The target is protein giant-lens from a chelicerate: MHVVQRCSWWMTIVWLVAALSTVRTAMVSRFPLNFRHNHKMAFRIFYQIGNSESDLPECSEMSVCNRVDTYSTPWIERQCRCPGKKVCSMSVDPRDGYTVVDKSRQLKLCEPVSQLPTCRYFRDVAWTYATYPDNTTKQTMHCVCPKNSVAYIFKHEIYNTPDGVAVLYFLACSPQSKMRCQRKEPCRLFTVKKRPDVEEVSTNTLCQCPRGHYCPEHHSQPSVISSPSSFTEEQIRTYSGYCTSELSS

The starting binder is a nanobody, numbered sequentially rather than by an antibody scheme: QVQLVESGGGLAKPGGSLRLSCVATGTISSRNIMGWYRQAPGKDRELVAEIRGDGSTNYADSVKGRFTISRDDAKNAVYLQMSDLKSEDTAVYYCNIAQPPRGPLYGSPEDYWGQGTRVTVSS

Folding the sequences together gives this model.
């Protein structure tokens, strides 16, 4: 026990590796019942508008009827009422047949998810998210991202309506990092939010460029293609960086 | 921004009653969830009661039948009527308001907390 520092360093490395390989903490799924009296799974329920089911709009085709998040304190945001006699799932189990998973978020549909096709990376719109002047929102699913994908905003559009400004966000699917970039695929995404004193930039690396190519590190570099919005409320802009030859001529 | 001001705490005897009040300033709507949490010394903060805009409630098992939560949206207020107090109810009580998720896609609920009001139940 009287310690050789070299031994201590090696023992630390071994313990860290063992801890990492055994970290598969059993995430206990929470399964609320349909009734508010089941207190074992305390969920906060929000409504996108109003405070009751009657205040919600009816769901349109392939609209998300519930957004569920179980990352920390579980919550459900009711979006719309399913048409007919269909019931929007209140389950926190993503394997209920009605769920599209997006990071820690579960997107519940009125219809089985199996009715949606699988998206192609980068090319297909996986879903859209609309915000309206009356503070309502609508999220519509078009396809499901492949397993081990990440969804990202690749553009948004602003529409003037008689009642104010509506914004529509478009999301596409990308493979996770560590994959080699294919031709015409972005290697990095930039989301730029302009604040009064600073631009806040978020980056997400999607794939690694081949040898002899470089992935832009700033959204202002020449090989970055923007999907600019006009004067959006939050001044959010998205940019796609593409692999650039280091020997360009 | 939401600021919360609690009142009504203090000393009570076992079997007694207290009424906690919390008034919020700022933008509050019936879409918010209002609630009371408590933290006894050496313990984690725990939910005591919460109430949604439609009046539905959720209580911790330890307080059911003894505590009643209510809200007054016109006054931006939430109340906790505590009856049949026990020594284990001794804690700092915190008012909470949870706002609905904000932002275009990945917003989460935001919690606002008061500074706490002490409730002591001793014989």
């Amino acid at each position: 026990m009287h310690v050789v520092q070299r031994c201590s360093w090696w023992m630390t490395i071994v313990w860290l590796v063992a801890a990492l390989s055994t970290v598969r903490t059993a995430m206990v799924s929470r399964f609320p019942l349909n009734f508010r009296h089941n207190h074992k799974m305390a969920f906060r329920i929000f409504y996108q508008i109003g405070n009751s089911e009657s205040d919600l709009p009816e769901c349109s085709e392939m609209s998300v009827c519930n957004r569920v998040d179980t990352y920390s304190t579980p919550w459900i945001e009711r979006q719309c009422r399913c048409p007919g006699k269909k019931v929007c799932s209140m389950s926190v189990d993503p394997r209920d047949g009605y769920t599209v998973v997006d990071k820690s978020r579960q997107l519940k549909l009125c219809e089985p998810v199996s009715q949606l096709p699988t998206c192609r990376y980068f090319r297909d719109v996986a879903w859209t998210y609309a915000t309206y002047p009356d503070n309502t929102t609508k999220q519509t699913m078009h396809c499901v991202c492949p397993k081990n994908s990440v969804a990202y905003i690749f553009k948004h559009e602003i529409y003037n309506t008689p009642d104010g400004v509506a914004v529509l966000y478009f999301l596409a699917c990308s493979p996770q990092s560590k994959m080699r970039c294919q031709r015409k695929e972005p290697c990095r995404l930039f989301t730029v939010k302009k604040r009064p004193d600073v631009e806040e930039v978020s980056t997400n690396t999607l794939c690694q460029c081949p040898r002899g190519h470089y992935c832009p590190e700033h959204h202002s570099q020449p090989s970055v293609i923007s999907s600019p919005s006009s004067f959006t409320e939050e001044q959010i802009r998205t940019y796609s960086g593409y692999c650039t030859s280091e020997l360009s001529s | 921004q939401v600021q919360l001001v609690e009142s009504g705490g203090g000393l009570a005897k076992p079997g007694g009653s207290l009424r906690l009040s919390c008034v919020a300033t700022g933008t509050i709507s019936s879409r918010n969830i209002m609630g009371w949490y408590r933290q006894a010394p050496g313990k984690d903060r725990e939910l005591v009661a919460e109430i949604r805009g439609d009046g539905s409630t959720n209580y911790a098992d330890s307080v059911k039948g003894r505590f009643t939560i209510s809200r007054d949206d016109a006054k931006n207020a939430v109340y906790l009527q505590m009856s049949d107090l026990k020594s284990e109810d001794t804690a700092v009580y915190y008012c909470n308001i949870a706002q609905p998720p904000r932002g275009p896609l990945y917003g989460s609920p935001e919690d606002y907390w008061g500074q706490g009001t002490r409730v002591t139940v001793s014989s």

The site is built largely from target strands. The binder's CDR1 lies along the stretch from Arg44 to Asn51, while its long CDR3 covers Phe46 and Trp75 and reaches Arg67, Arg105 and Tyr129. All structures and binding effects here are computed, not measured.

The Ile33Leu variant probably binds the target better. Both isomers pack against the target's Arg44 and Phe46, but the pose shifts and binder Leu105 picks up target Trp127. Leucine branches farther from the backbone, which may let CDR1 settle more comfortably. This becomes the working design.

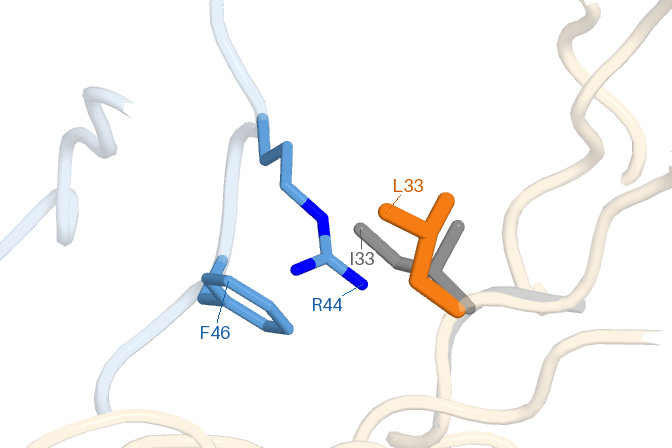
Ile33Leu beside target Arg44 and Phe46, with the old side chain gray, the new one orange and target residues blue. In every panel, a dashed line is a polar contact in that particular model; some don't hold up in repeat predictions, and the text doesn't count them.

With Leu33Glu + Gly53Phe + Pro100Ile + Pro109Met applied, binding is presumably much reduced. No reliable pose emerges, so the edits are dropped. Binder Leu33, Pro100 and Pro109 all lay against target Phe46. Putting a charge by that ring and removing two loop-stiffening prolines could each hurt, as could crowding Gly53, whose backbone bonded to target Asn51.

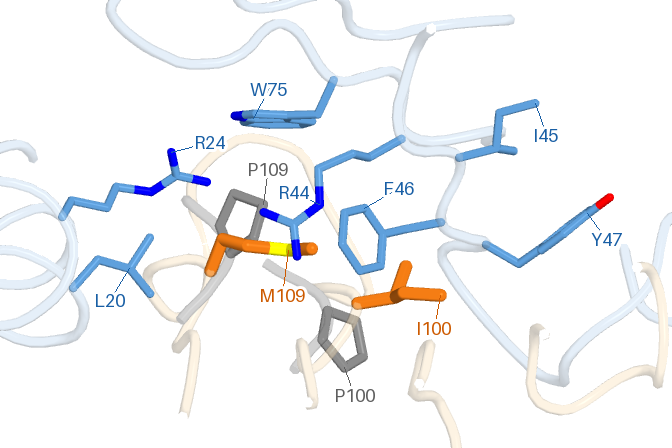
Pro109Met and Pro100Ile, overlaid on the earlier pose near target Phe46 and Trp75.

When Arg31Ser + Arg52Ile + Gln99Tyr + Leu105Glu is modeled, the complex is strongly destabilized. Its geometry is uncertain, and the working design stands. Serine probably cannot reach the backbone of target Tyr47 and Gln48 as Arg31 did, and glutamate brings a charge where leucine nestled among target Trp127, Tyr129 and Ile153. Binder positions 52 and 99 had only grazed the target.

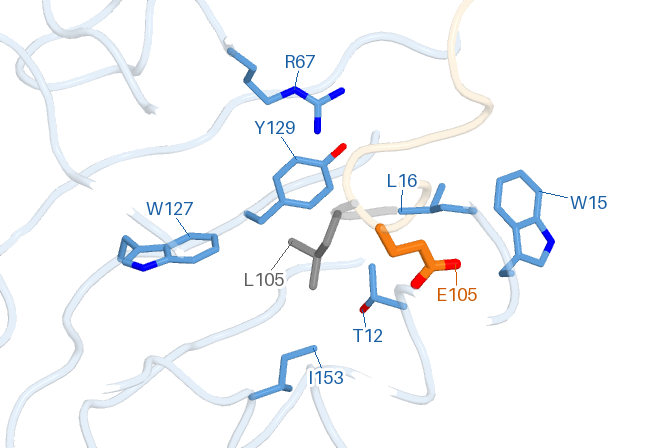
Leu105Glu, overlaid on the earlier pose near target Trp127, Tyr129 and Ile153.

Against the target, Gly53Phe + Gly107Glu + Glu110Val + Tyr112Ile is predicted to perform far worse than the working design. It finds no convincing placement and is set aside. Binder positions 110 and 112 had no lasting contacts, so suspicion falls on the glycines, whose backbones bonded to target Asn51 and Arg105 and may have little room for side chains.

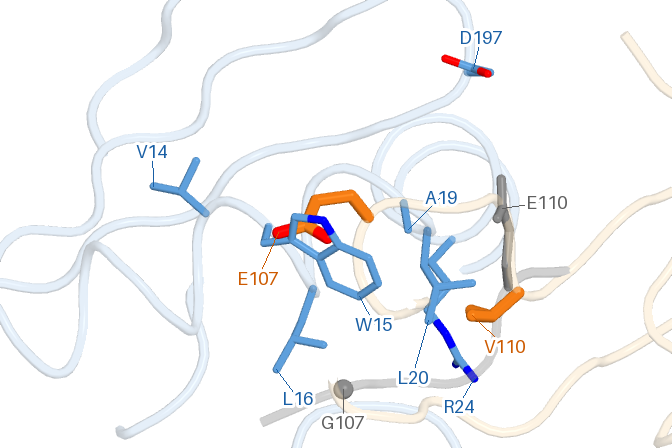
Gly107Glu and Glu110Val, overlaid on the earlier pose with target Leu20, Arg24 and Asp197.

Introduce Arg31Leu and what you get is a steep predicted decline in binding. Leucine cannot replace arginine's hydrogen bonds to the backbone of target Tyr47 and Gln48. The nanobody adopts a different pose, with Leu31 against target Ser177 and Leu206. This lone edit suggests that Arg31 anchors CDR1, and the arginine stays.

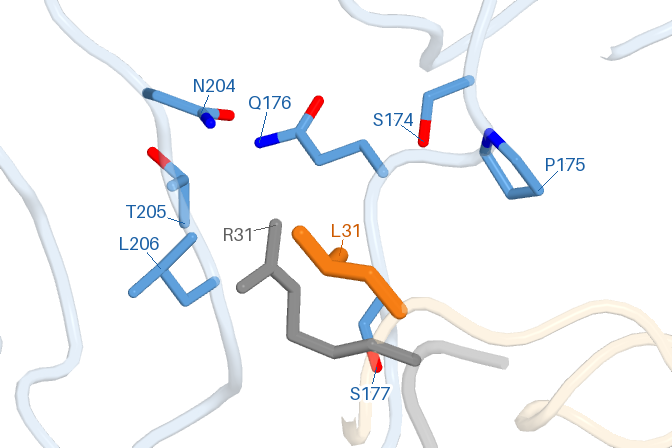
Arg31Leu near target Ser177 and Leu206, with the old binder laid onto the new pose.

The Arg52Asn variant probably binds about equally well. Arginine only brushed target Ile45, whereas asparagine's amide hydrogen-bonds to that residue's backbone. The pose shifts and binder Leu105 loses target Trp127, perhaps cancelling the gain. The edit is not adopted here.

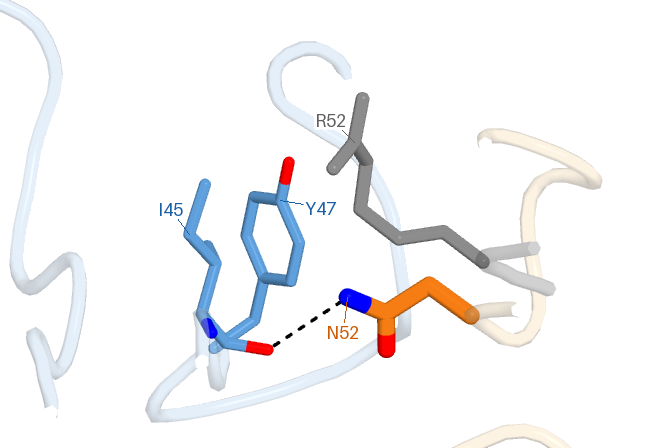
Arg52Asn beside target Ile45 and Tyr47.

With Pro109Thr applied, binding is presumably reduced. Threonine still rests on target Phe46 and Trp75, though the pose moves and binder Leu105 again leaves target Trp127. Proline's ring may both suit these aromatics better and hold CDR3 in shape, and it is retained.

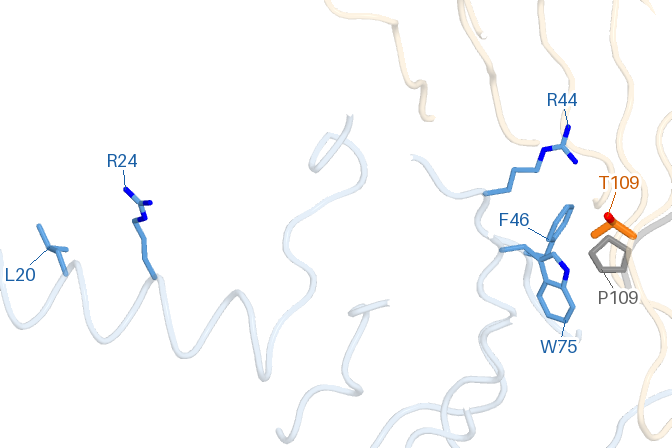
Pro109Thr beside target Phe46 and Trp75.

When Tyr112Leu is modeled, the complex's stability is essentially unaffected. Neither side chain touches the target consistently. A shifted pose adds a hydrogen bond from binder Tyr37 to target Arg44, without evident benefit, so tyrosine remains.

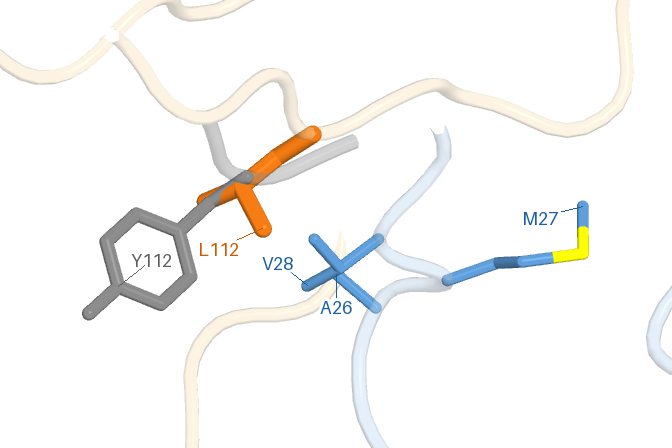
Tyr112Leu with target Ala26, Met27 and Val28.

The Pro104Gly variant is predicted to perform better than the working design. Proline packed on target Tyr169 and bonded through its backbone to Tyr129; glycine's backbone bonds to target Arg67 instead. Binder Leu105 also loses target Ile153 as the pose shifts, so extra packing is an unlikely explanation. Glycine's flexibility may let the loop tip take a more favorable shape. The edit joins Leu33 in the working design.

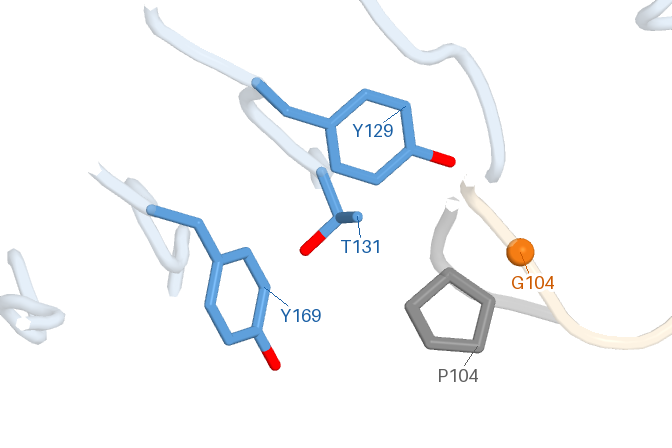
Pro104Gly with target Tyr129, Thr131 and Tyr169.

Introduce Asp54Ser and you get no real shift in predicted binding. The smaller serine keeps only a glancing touch where aspartate packed on target Asn51, while binder Ser30 gains a backbone hydrogen bond to the same residue. It looks like an even trade, and aspartate stays.

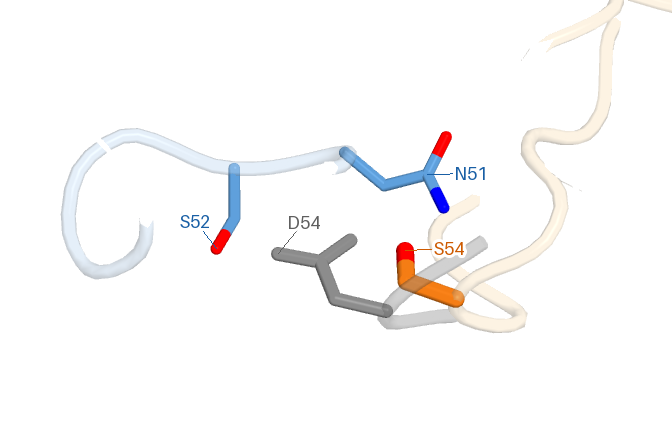
Asp54Ser beside target Asn51 and Ser52.

The Asn96Gln + Pro100Phe + Leu105Val + Gly107Ala variant probably binds far worse. It yields no trustworthy pose and is discarded. Valine shortens the side chain that reached target Tyr129 and Leu171, phenylalanine adds bulk against target Phe46, and alanine may disturb the backbone bond to target Arg105. Asn96 had merely skimmed target Arg44. The effects cannot be separated.

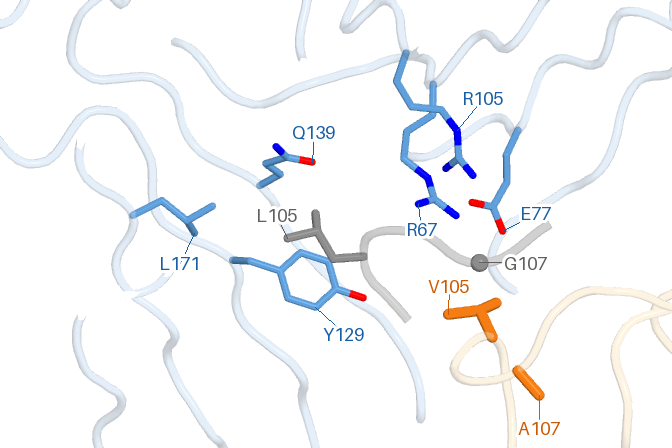
Leu105Val and Gly107Ala, overlaid on the earlier pose near target Arg105, Tyr129 and Leu171.

With Arg31Lys + Gln99Phe + Pro100Glu + Leu105Gly applied, binding is presumably weakened severely. The pose is again unresolved, and nothing is kept. Lysine preserves Arg31's charge but lacks its broad, forked hydrogen-bonding group. Glycine removes the side chain that packed on target Tyr129 and Leu171, while glutamate and phenylalanine bring charge and bulk next to target Phe46.

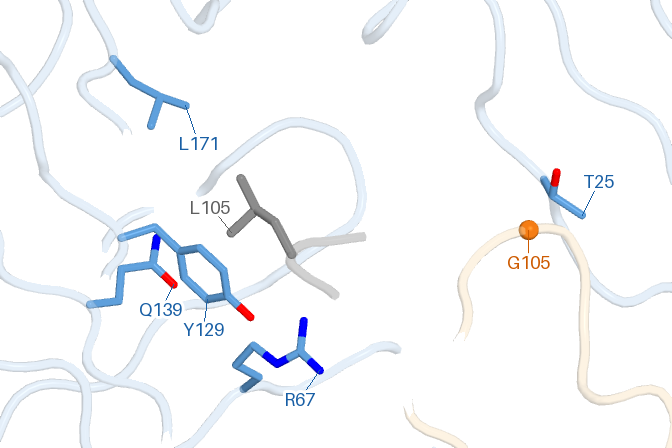
Leu105Gly, overlaid on the earlier pose near target Tyr129 and Leu171.

When Arg52Asn + Gln99Arg + Ser108Arg + Glu110Ile is modeled, the complex is stabilized. Binder position 99, formerly just touching target Phe46, now forms a salt bridge with Asp197. Position 108 trades its hydrogen bond to target Arg105 for a salt bridge with Asp69, a hydrogen bond to Ser72, backbone pairing with Glu199 and packing on Val201. Ile110 packs on target Asp197 and Val198, where glutamate had no steady partner. Asn52 keeps the bond to target Ile45 that arginine was by now making.

As the pose shifts, binder Tyr106 leaves target Asp102 to pair backbones with Val201, and binder Tyr37 and Asn96 bond to target Arg44. A more positive CDR3 plausibly suits this acidic patch, though no edit can be credited alone. All four enter the working design.

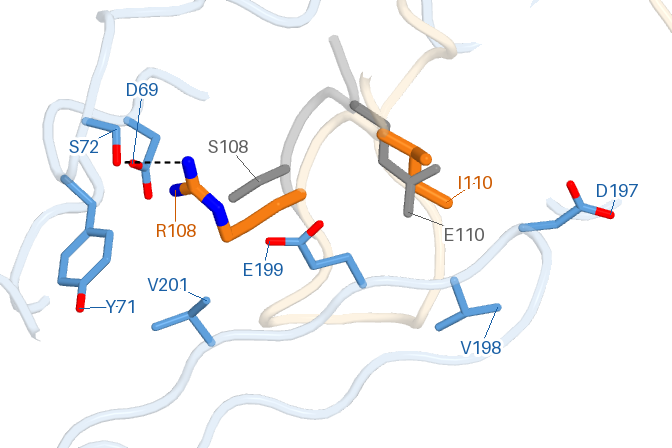
Ser108Arg and Glu110Ile with target Asp69, Ser72, Asp197, Val198, Glu199 and Val201.

The Pro101Tyr + Gly103His + Leu105Gln + Asp111Tyr variant is expected to perform far worse than the working design. No dependable pose is found, and it is not kept. Tyrosines replace both the compact proline on target Phe46, Trp75 and Glu77 and the aspartate salt-bridged to Arg44. Glutamine turns a hydrophobic contact with target Tyr129 polar, and histidine may crowd target Val198 and Glu200. Any of these could contribute.

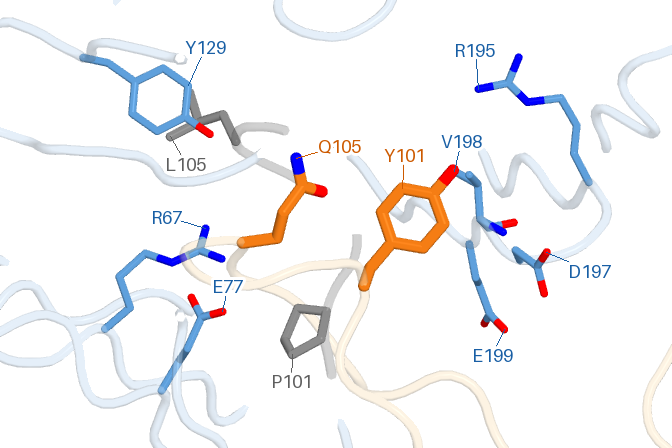
Leu105Gln and Pro101Tyr, overlaid on the earlier pose near target Arg67, Glu77 and Tyr129.

The best design carries Ile33Leu + Arg52Asn + Gln99Arg + Pro104Gly + Ser108Arg + Glu110Ile, and is predicted to bind far better than the start, with a confidently modeled interface: QVQLVESGGGLAKPGGSLRLSCVATGTISSRNLMGWYRQAPGKDRELVAEINGDGSTNYADSVKGRFTISRDDAKNAVYLQMSDLKSEDTAVYYCNIARPPRGGLYGRPIDYWGQGTRVTVSS

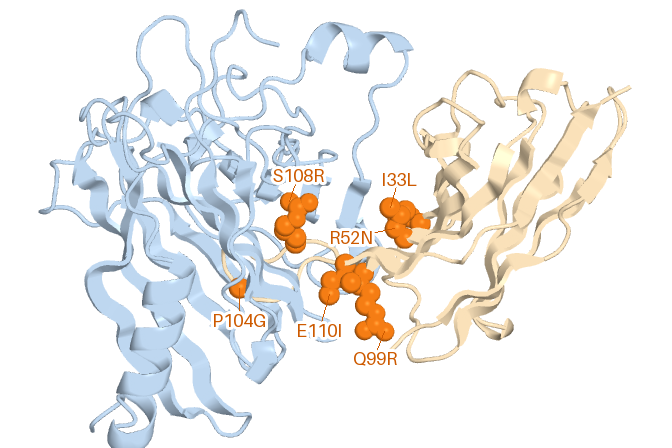
The final complex, target pale blue and binder pale orange, with side chains that differ from the start as orange spheres.

The predictions favor compact nonpolar cover for the target's Phe46 and Trp75, supplied by binder Leu33, Ala98, Pro100, Pro101 and Pro109. They favor arginine at binder position 31 to grip the target backbone, and flexible glycine at 104. Binder Asp111 complements target Arg44, while Arg99, Arg108 and Ile110, supported only as a group, engage Asp69 and the stretch from Asp197 to Val201. Binder positions 54 and 112 tolerate the substitutions tried.

The clearest things to avoid are a hydrophobic replacement for binder Arg31 and threonine in place of Pro109. Leucine at 105, against target Tyr129, and the backbone-bonding glycines at 53 and 107 also seem worth preserving, although they were only changed alongside other residues.